Researcher: The target is the bacterial large ribosomal subunit protein bL21.

Target sequence: MFAIIETGGKQYKVQQGDVLYIEKLNAGEGESVTFDRVLAVSKDGGLVTGSPVVAGATVSGKIEKHGRGQKITVYKYKPKKNYRRKQGHRQPYTKVTIESIQA

Starting minibinder: SFLMRIIRKLRRLLEKYYRRLKKSTEPGAEELISVIELSFRLLATGTANGLVIALDVAEEAFKVAVNKGLFSGSAEALRQVRRIRREWEAQ

Modeller: Every structure and outcome here comes from computational prediction, not from laboratory measurement.

Researcher: The first round is L38M. L38, on the binder's second helix, rests against target L39 and T49. What does methionine do?

Modeller: The variant is predicted to bind more weakly, so the starting design remains the current lead. M38 keeps both contacts and also reaches target A40. Branched leucine may fit this largely nonpolar patch better than a longer, more flexible chain does.

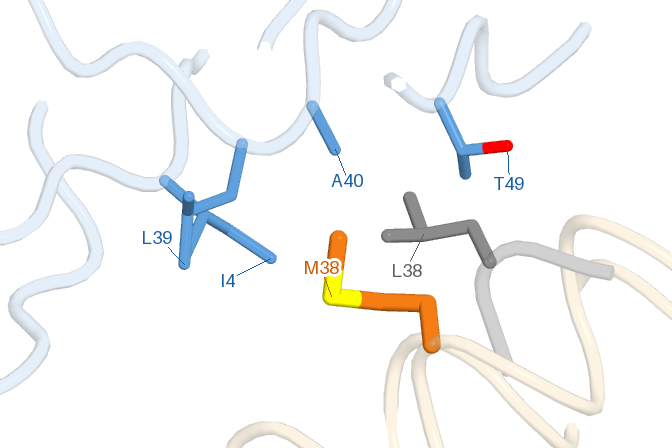
Binder mutation L38M, with the old side chain in gray, the new one in orange, and target I4, L39, A40 and T49 in blue. In every panel, a dashed line is a polar contact in that particular model; the text follows the consensus of the predictions, so the two can differ.

Researcher: What about I53L, on the third helix? The isoleucine touches target I4, Q11 and Y12.

Modeller: This is expected to be a stronger binder, and it becomes the current lead. L53 lies against target Q11 and K13. Binder E60 now touches target F2 and hydrogen-bonds to target S42, while binder V57 leaves target L47. Moving the side chain's branch point may let the helix settle more favorably on the target's strands.

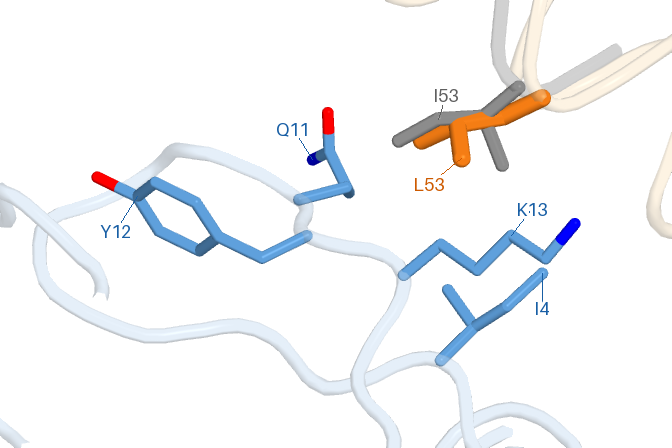
I53L beside target I4, Q11, Y12 and K13.

Researcher: In the current lead, R41 on the second helix hydrogen-bonds to the backbone of target G50. How does R41L fare?

Modeller: It is predicted to bind far more weakly and is dropped. The binder can no longer be placed reliably on the target. Leucine lacks arginine's reach and its hydrogen-bonding tip, which may matter beside this target loop.

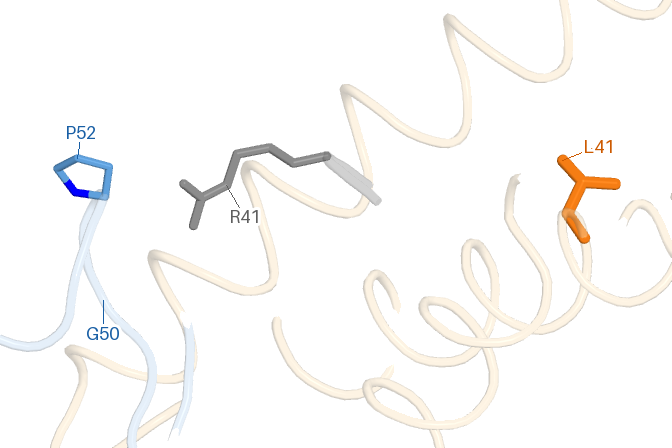
R41L laid onto the earlier design's pose, with target G50 and P52.

Researcher: Its neighbor L42 leans on target Q11. What happens with L42H?

Modeller: Predicted binding is much weaker, so leucine stays. The bound arrangement is too uncertain to read contacts from. Although glutamine has a polar tip, its carbon stem may suit leucine better than a polar ring.

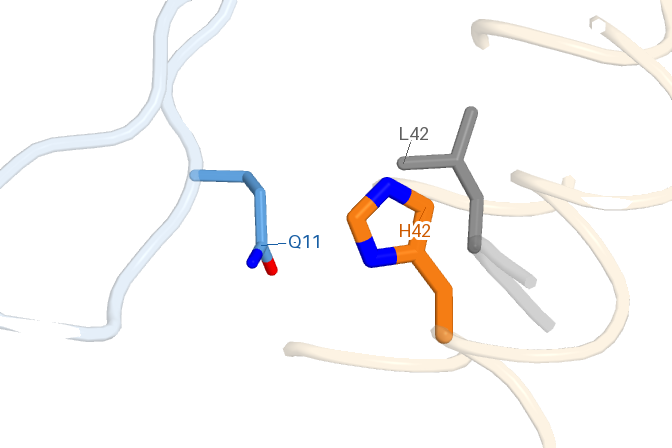
L42H next to target Q11.

Researcher: And L42F, replacing that same contact with target Q11?

Modeller: That is expected to be a weaker binder than the current lead. F42 touches target I4 and L39 as well as Q11, but binder R41 loses its hydrogen bond to target G50. The ring preserves nonpolar character, yet its bulk may disturb the neighboring fit.

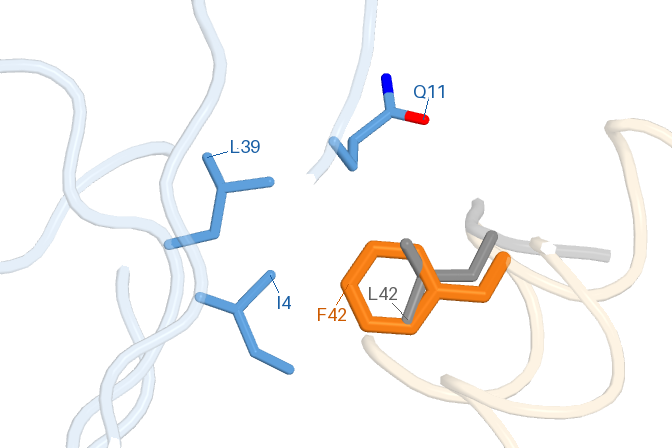
L42F among target I4, Q11 and L39.

Researcher: The next round is F71Y, in a binder loop. F71 has no stable contact with the target.

Modeller: The variant is predicted to bind more tightly, so the current lead now carries I53L/F71Y. Y71 makes no lasting target contact either, though binder V57 now meets target I4. The added hydroxyl may act indirectly, but the contacts do not show how.

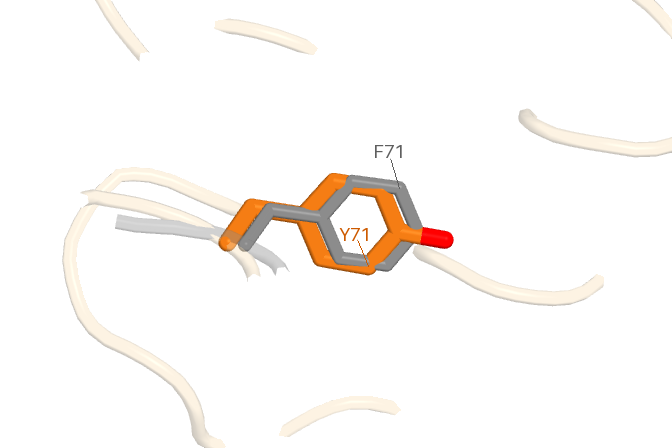
F71Y, with no target residue near enough to draw.

Researcher: With V57 on the third helix touching target I4, what does V57F do?

Modeller: It gives a far weaker predicted binder and is not kept. F57 touches target I4, A40, L47 and T49, but binder S34, V35 and L38 all lose their contacts with T49, including the hydrogen bond from S34. The large ring probably takes space that the second helix needs.

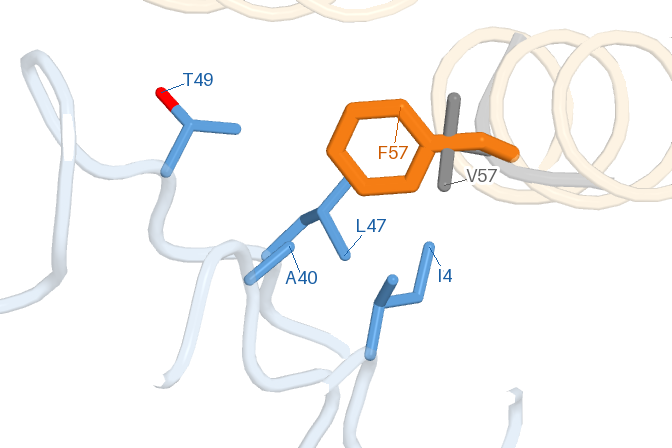
V57F with target I4, A40, L47 and T49.

Researcher: How about V57L, at the same spot against target I4?

Modeller: Predicted binding is about the same, and valine stays. L57 touches target I4 and L47. Binder R41 loses its hydrogen bonds to the backbone of target G50 and P52, as does binder K68 with target G45. Leucine seems small enough to fit, and its extra packing may offset those losses.

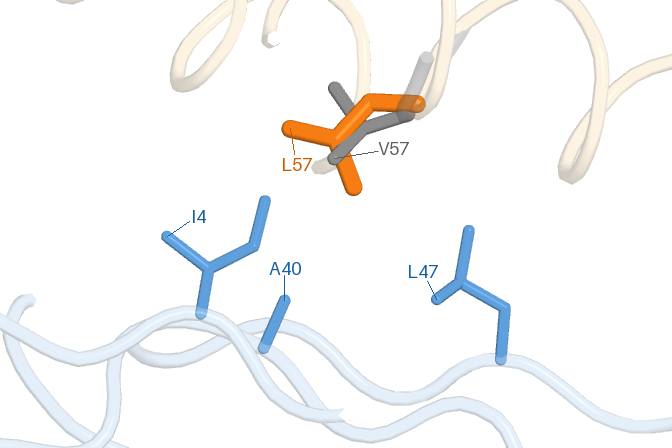
V57L near target I4, A40 and L47.

Researcher: I6T changes the first helix, where I6 makes no consistent target contact. What follows?

Modeller: The variant is expected to bind about as well as the current lead, which stays in place. T6 does not engage the target either. The hydrogen bond from binder S34 to target T49 disappears, suggesting that this bond alone is dispensable.

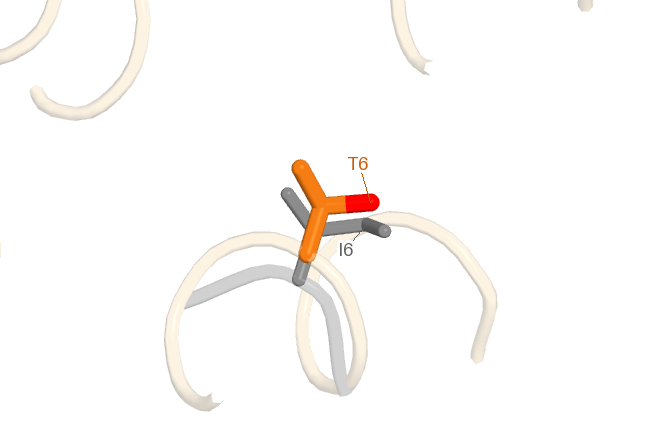
I6T, with no target residue close enough to show.

Researcher: What about R41V? In the current lead, R41 hydrogen-bonds to the backbone of target G50 and P52.

Modeller: It is predicted to bind much more weakly, so arginine stays. V41 has no stable hold on the target, and binder S34 loses its bond to target T49. Valine is probably too short and nonpolar to engage the loop. Since V57L loses the same arginine bonds at little predicted cost, arginine's charge or length may count too.

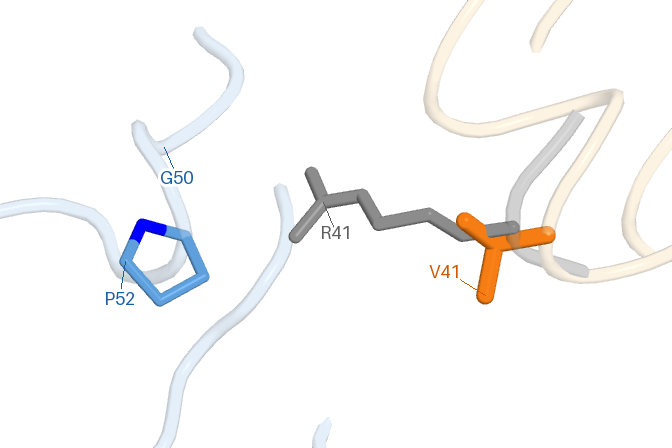
R41V beside target G50 and P52.

Researcher: D56, on the third helix, forms a salt bridge with target K13. What is the effect of D56N?

Modeller: A far weaker binder is expected, and the mutation is discarded. N56 only grazes K13. Asparagine is nearly the same size as aspartate but neutral, which points to the negative charge as the important feature opposite this lysine.

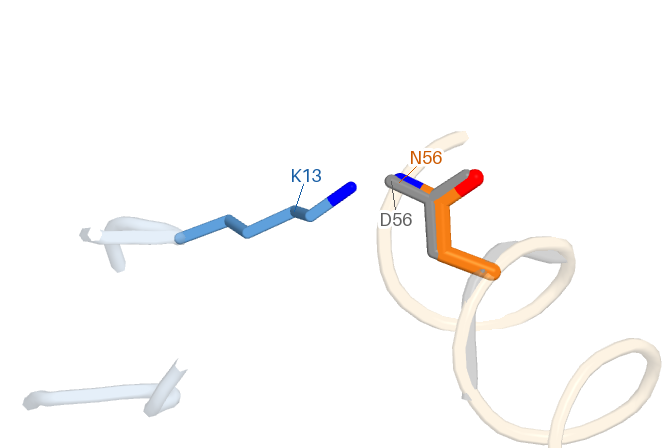
D56N opposite target K13.

Researcher: Then comes R41P, again replacing the arginine that bonds to the backbone of target G50 and P52.

Modeller: Predicted binding falls far below that of the current lead. P41 makes no persistent target contact, and the bond between binder S34 and target T49 is lost. Proline cannot donate hydrogen bonds to the loop, and it may also distort the second helix.

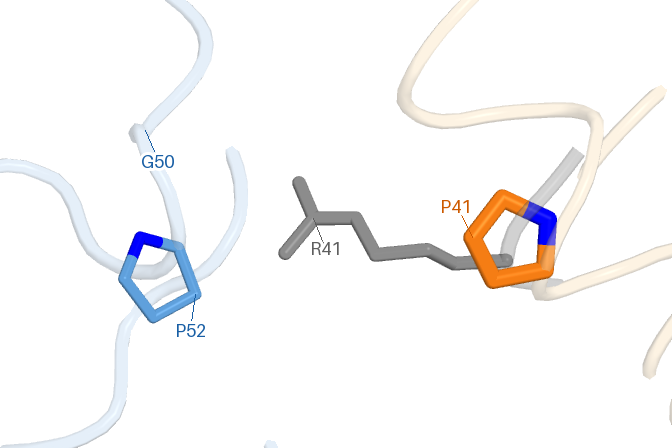
R41P with target G50 and P52.

Researcher: V35, on the second helix, sits against target L47 and T49. How does V35R do?

Modeller: It is expected to be a much weaker binder and is set aside. R35 touches target L47 and hydrogen-bonds to its backbone, but leaves T49. Binder V57 loses target I4, and binder E60 loses target F2 and S42. Accommodating such a long, charged side chain may shift the third helix out of position.

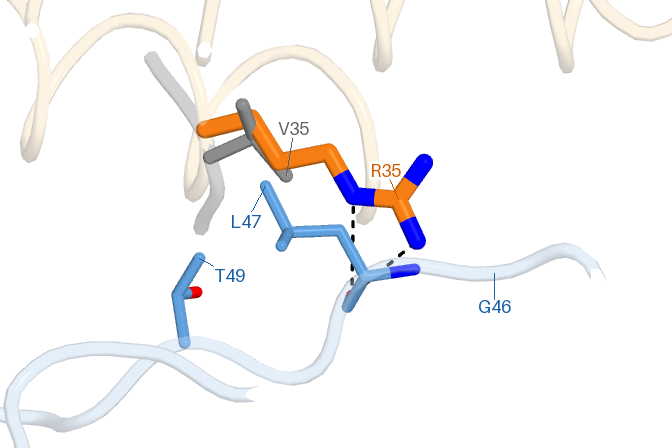
V35R near target G46, L47 and T49.

Researcher: What does L38K do, where leucine lies on target L39 and T49?

Modeller: The variant is predicted to bind far more weakly, so L38 remains. No dependable bound structure emerges. A likely reason is the cost of burying lysine's charge against a mostly nonpolar patch.

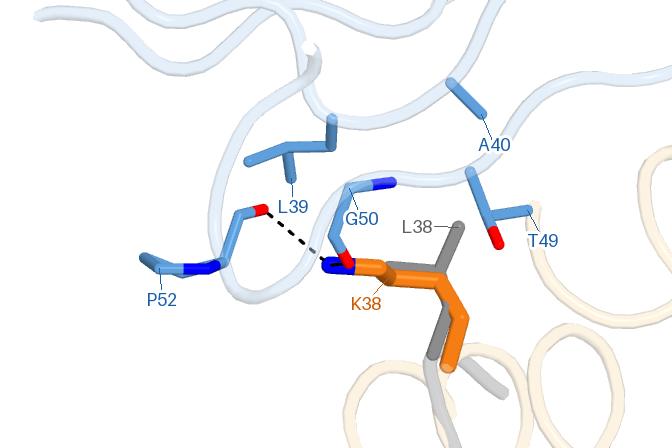
L38K with target L39, A40, T49, G50 and P52.

Researcher: N49, on the third helix, hydrogen-bonds to the backbone of target Q11. What about N49Y?

Modeller: That is expected to be a weaker binder, leaving the current lead unchanged. Y49 rests on target Y12 and bonds to the backbone of target K13 instead. The compact amide may match this strand's backbone better than the longer tyrosine does.

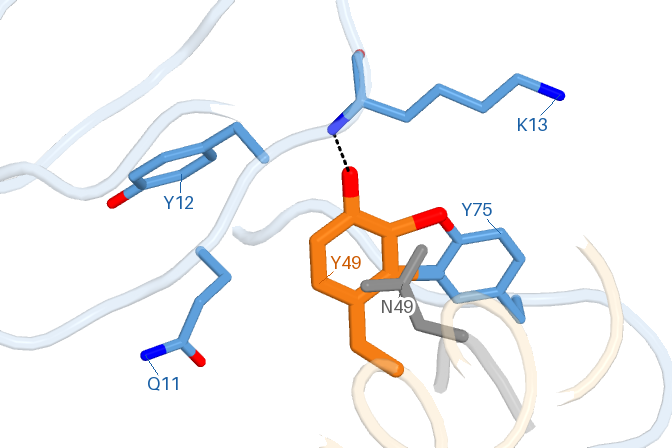
N49Y with target Q11, Y12, K13 and Y75.

Researcher: This round puts R41L on the I53L/F71Y design, where R41 bonds to the backbone of target G50 and P52. How does it fare in this setting?

Modeller: Again it is predicted to bind far more weakly, and R41 is retained. L41 finds no lasting target contact, and binder S34 loses its bond to target T49. Together with valine and proline, this suggests that shorter nonpolar residues cannot do arginine's job here.

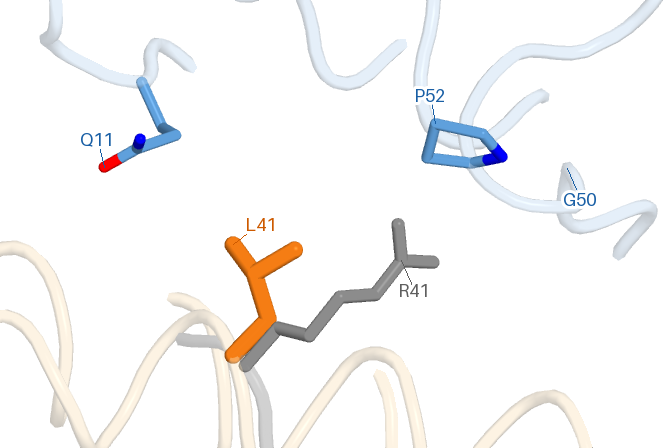
R41L near target Q11, G50 and P52.

Researcher: L70E changes a binder loop residue that has no stable target contact. What is the result?

Modeller: Expected binding is essentially unchanged, and the mutation is not carried forward. E70 also has no regular partner on the target. Binder K68 loses its bond to the backbone of target G45, which appears to matter little.

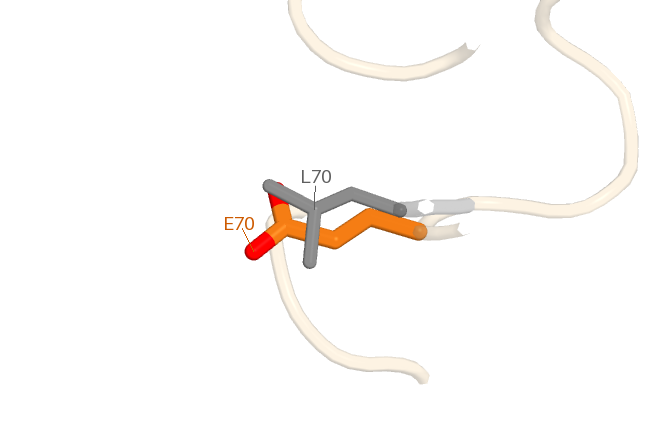
L70E, with no target residue within drawing range.

Researcher: And V35A, replacing the valine that touches target L47 and T49?

Modeller: It is predicted to bind more tightly and becomes the current lead. A35 hydrogen-bonds through its backbone to target T49, while binder V57 leaves target I4 and binder K68 loses its bond to target G45. The smaller side chain may let the helix backbone approach the strand, consistent with the poor showing of bulky arginine here.

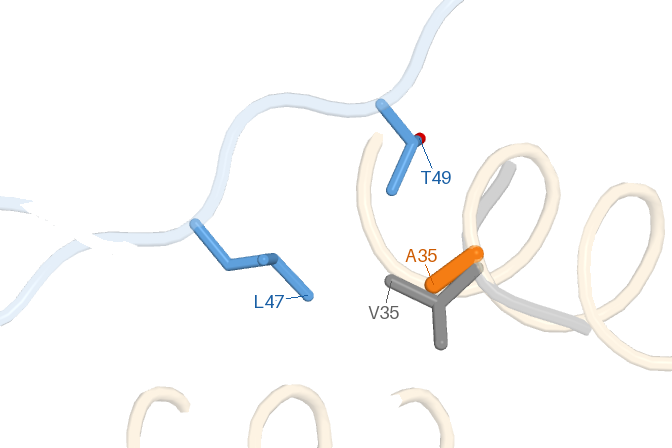
V35A beside target L47 and T49.

Researcher: Which design comes out best overall?

Modeller: The one carrying V35A/I53L/F71Y. It is expected to be a far stronger binder than the starting design, and its interface is predicted with confidence.

Final sequence: SFLMRIIRKLRRLLEKYYRRLKKSTEPGAEELISAIELSFRLLATGTANGLVLALDVAEEAFKVAVNKGLYSGSAEALRQVRRIRREWEAQ

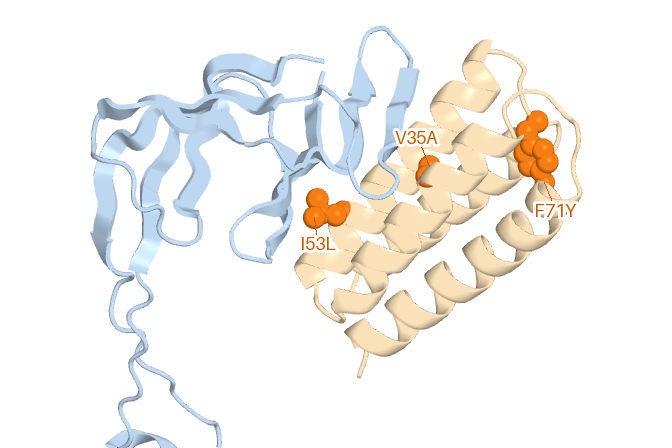
The whole final complex, with the target in pale blue, the binder in pale orange, and the side chains changed by V35A/I53L/F71Y as orange spheres.

Researcher: What does this target want from a binder?

Modeller: The predictions favor two helices laid against its strands and adjoining loops. On the binder's second helix, they favor a small alanine at 35 beside target T49, leucine at 38 against target L39 and T49, and leucine at 42 against target Q11. Position 41 does best with arginine, which reaches the backbone of target G50.

On the third helix, they favor asparagine at 49 for the backbone of target Q11, leucine at 53 against target Q11 and K13, and a negative charge at 56 to pair with that lysine. Binder S34 also bonds to target T49, binder E60 meets target F2, S42 and L47, and binder V64 covers target G45 and G46, though no mutation tests those positions directly. In the binder's loop, tyrosine is preferred to phenylalanine at 71, for unclear reasons.

The predictions argue against long, positively charged side chains at 35 or 38, aromatic rings at 42, 49 or 57, nonpolar replacements for R41, and neutralizing D56. Touching more of the target is not enough, as L38M, L42F and V57F show. The favored side chains appear to be those that suit their own patch while leaving room for both helices to sit on the target.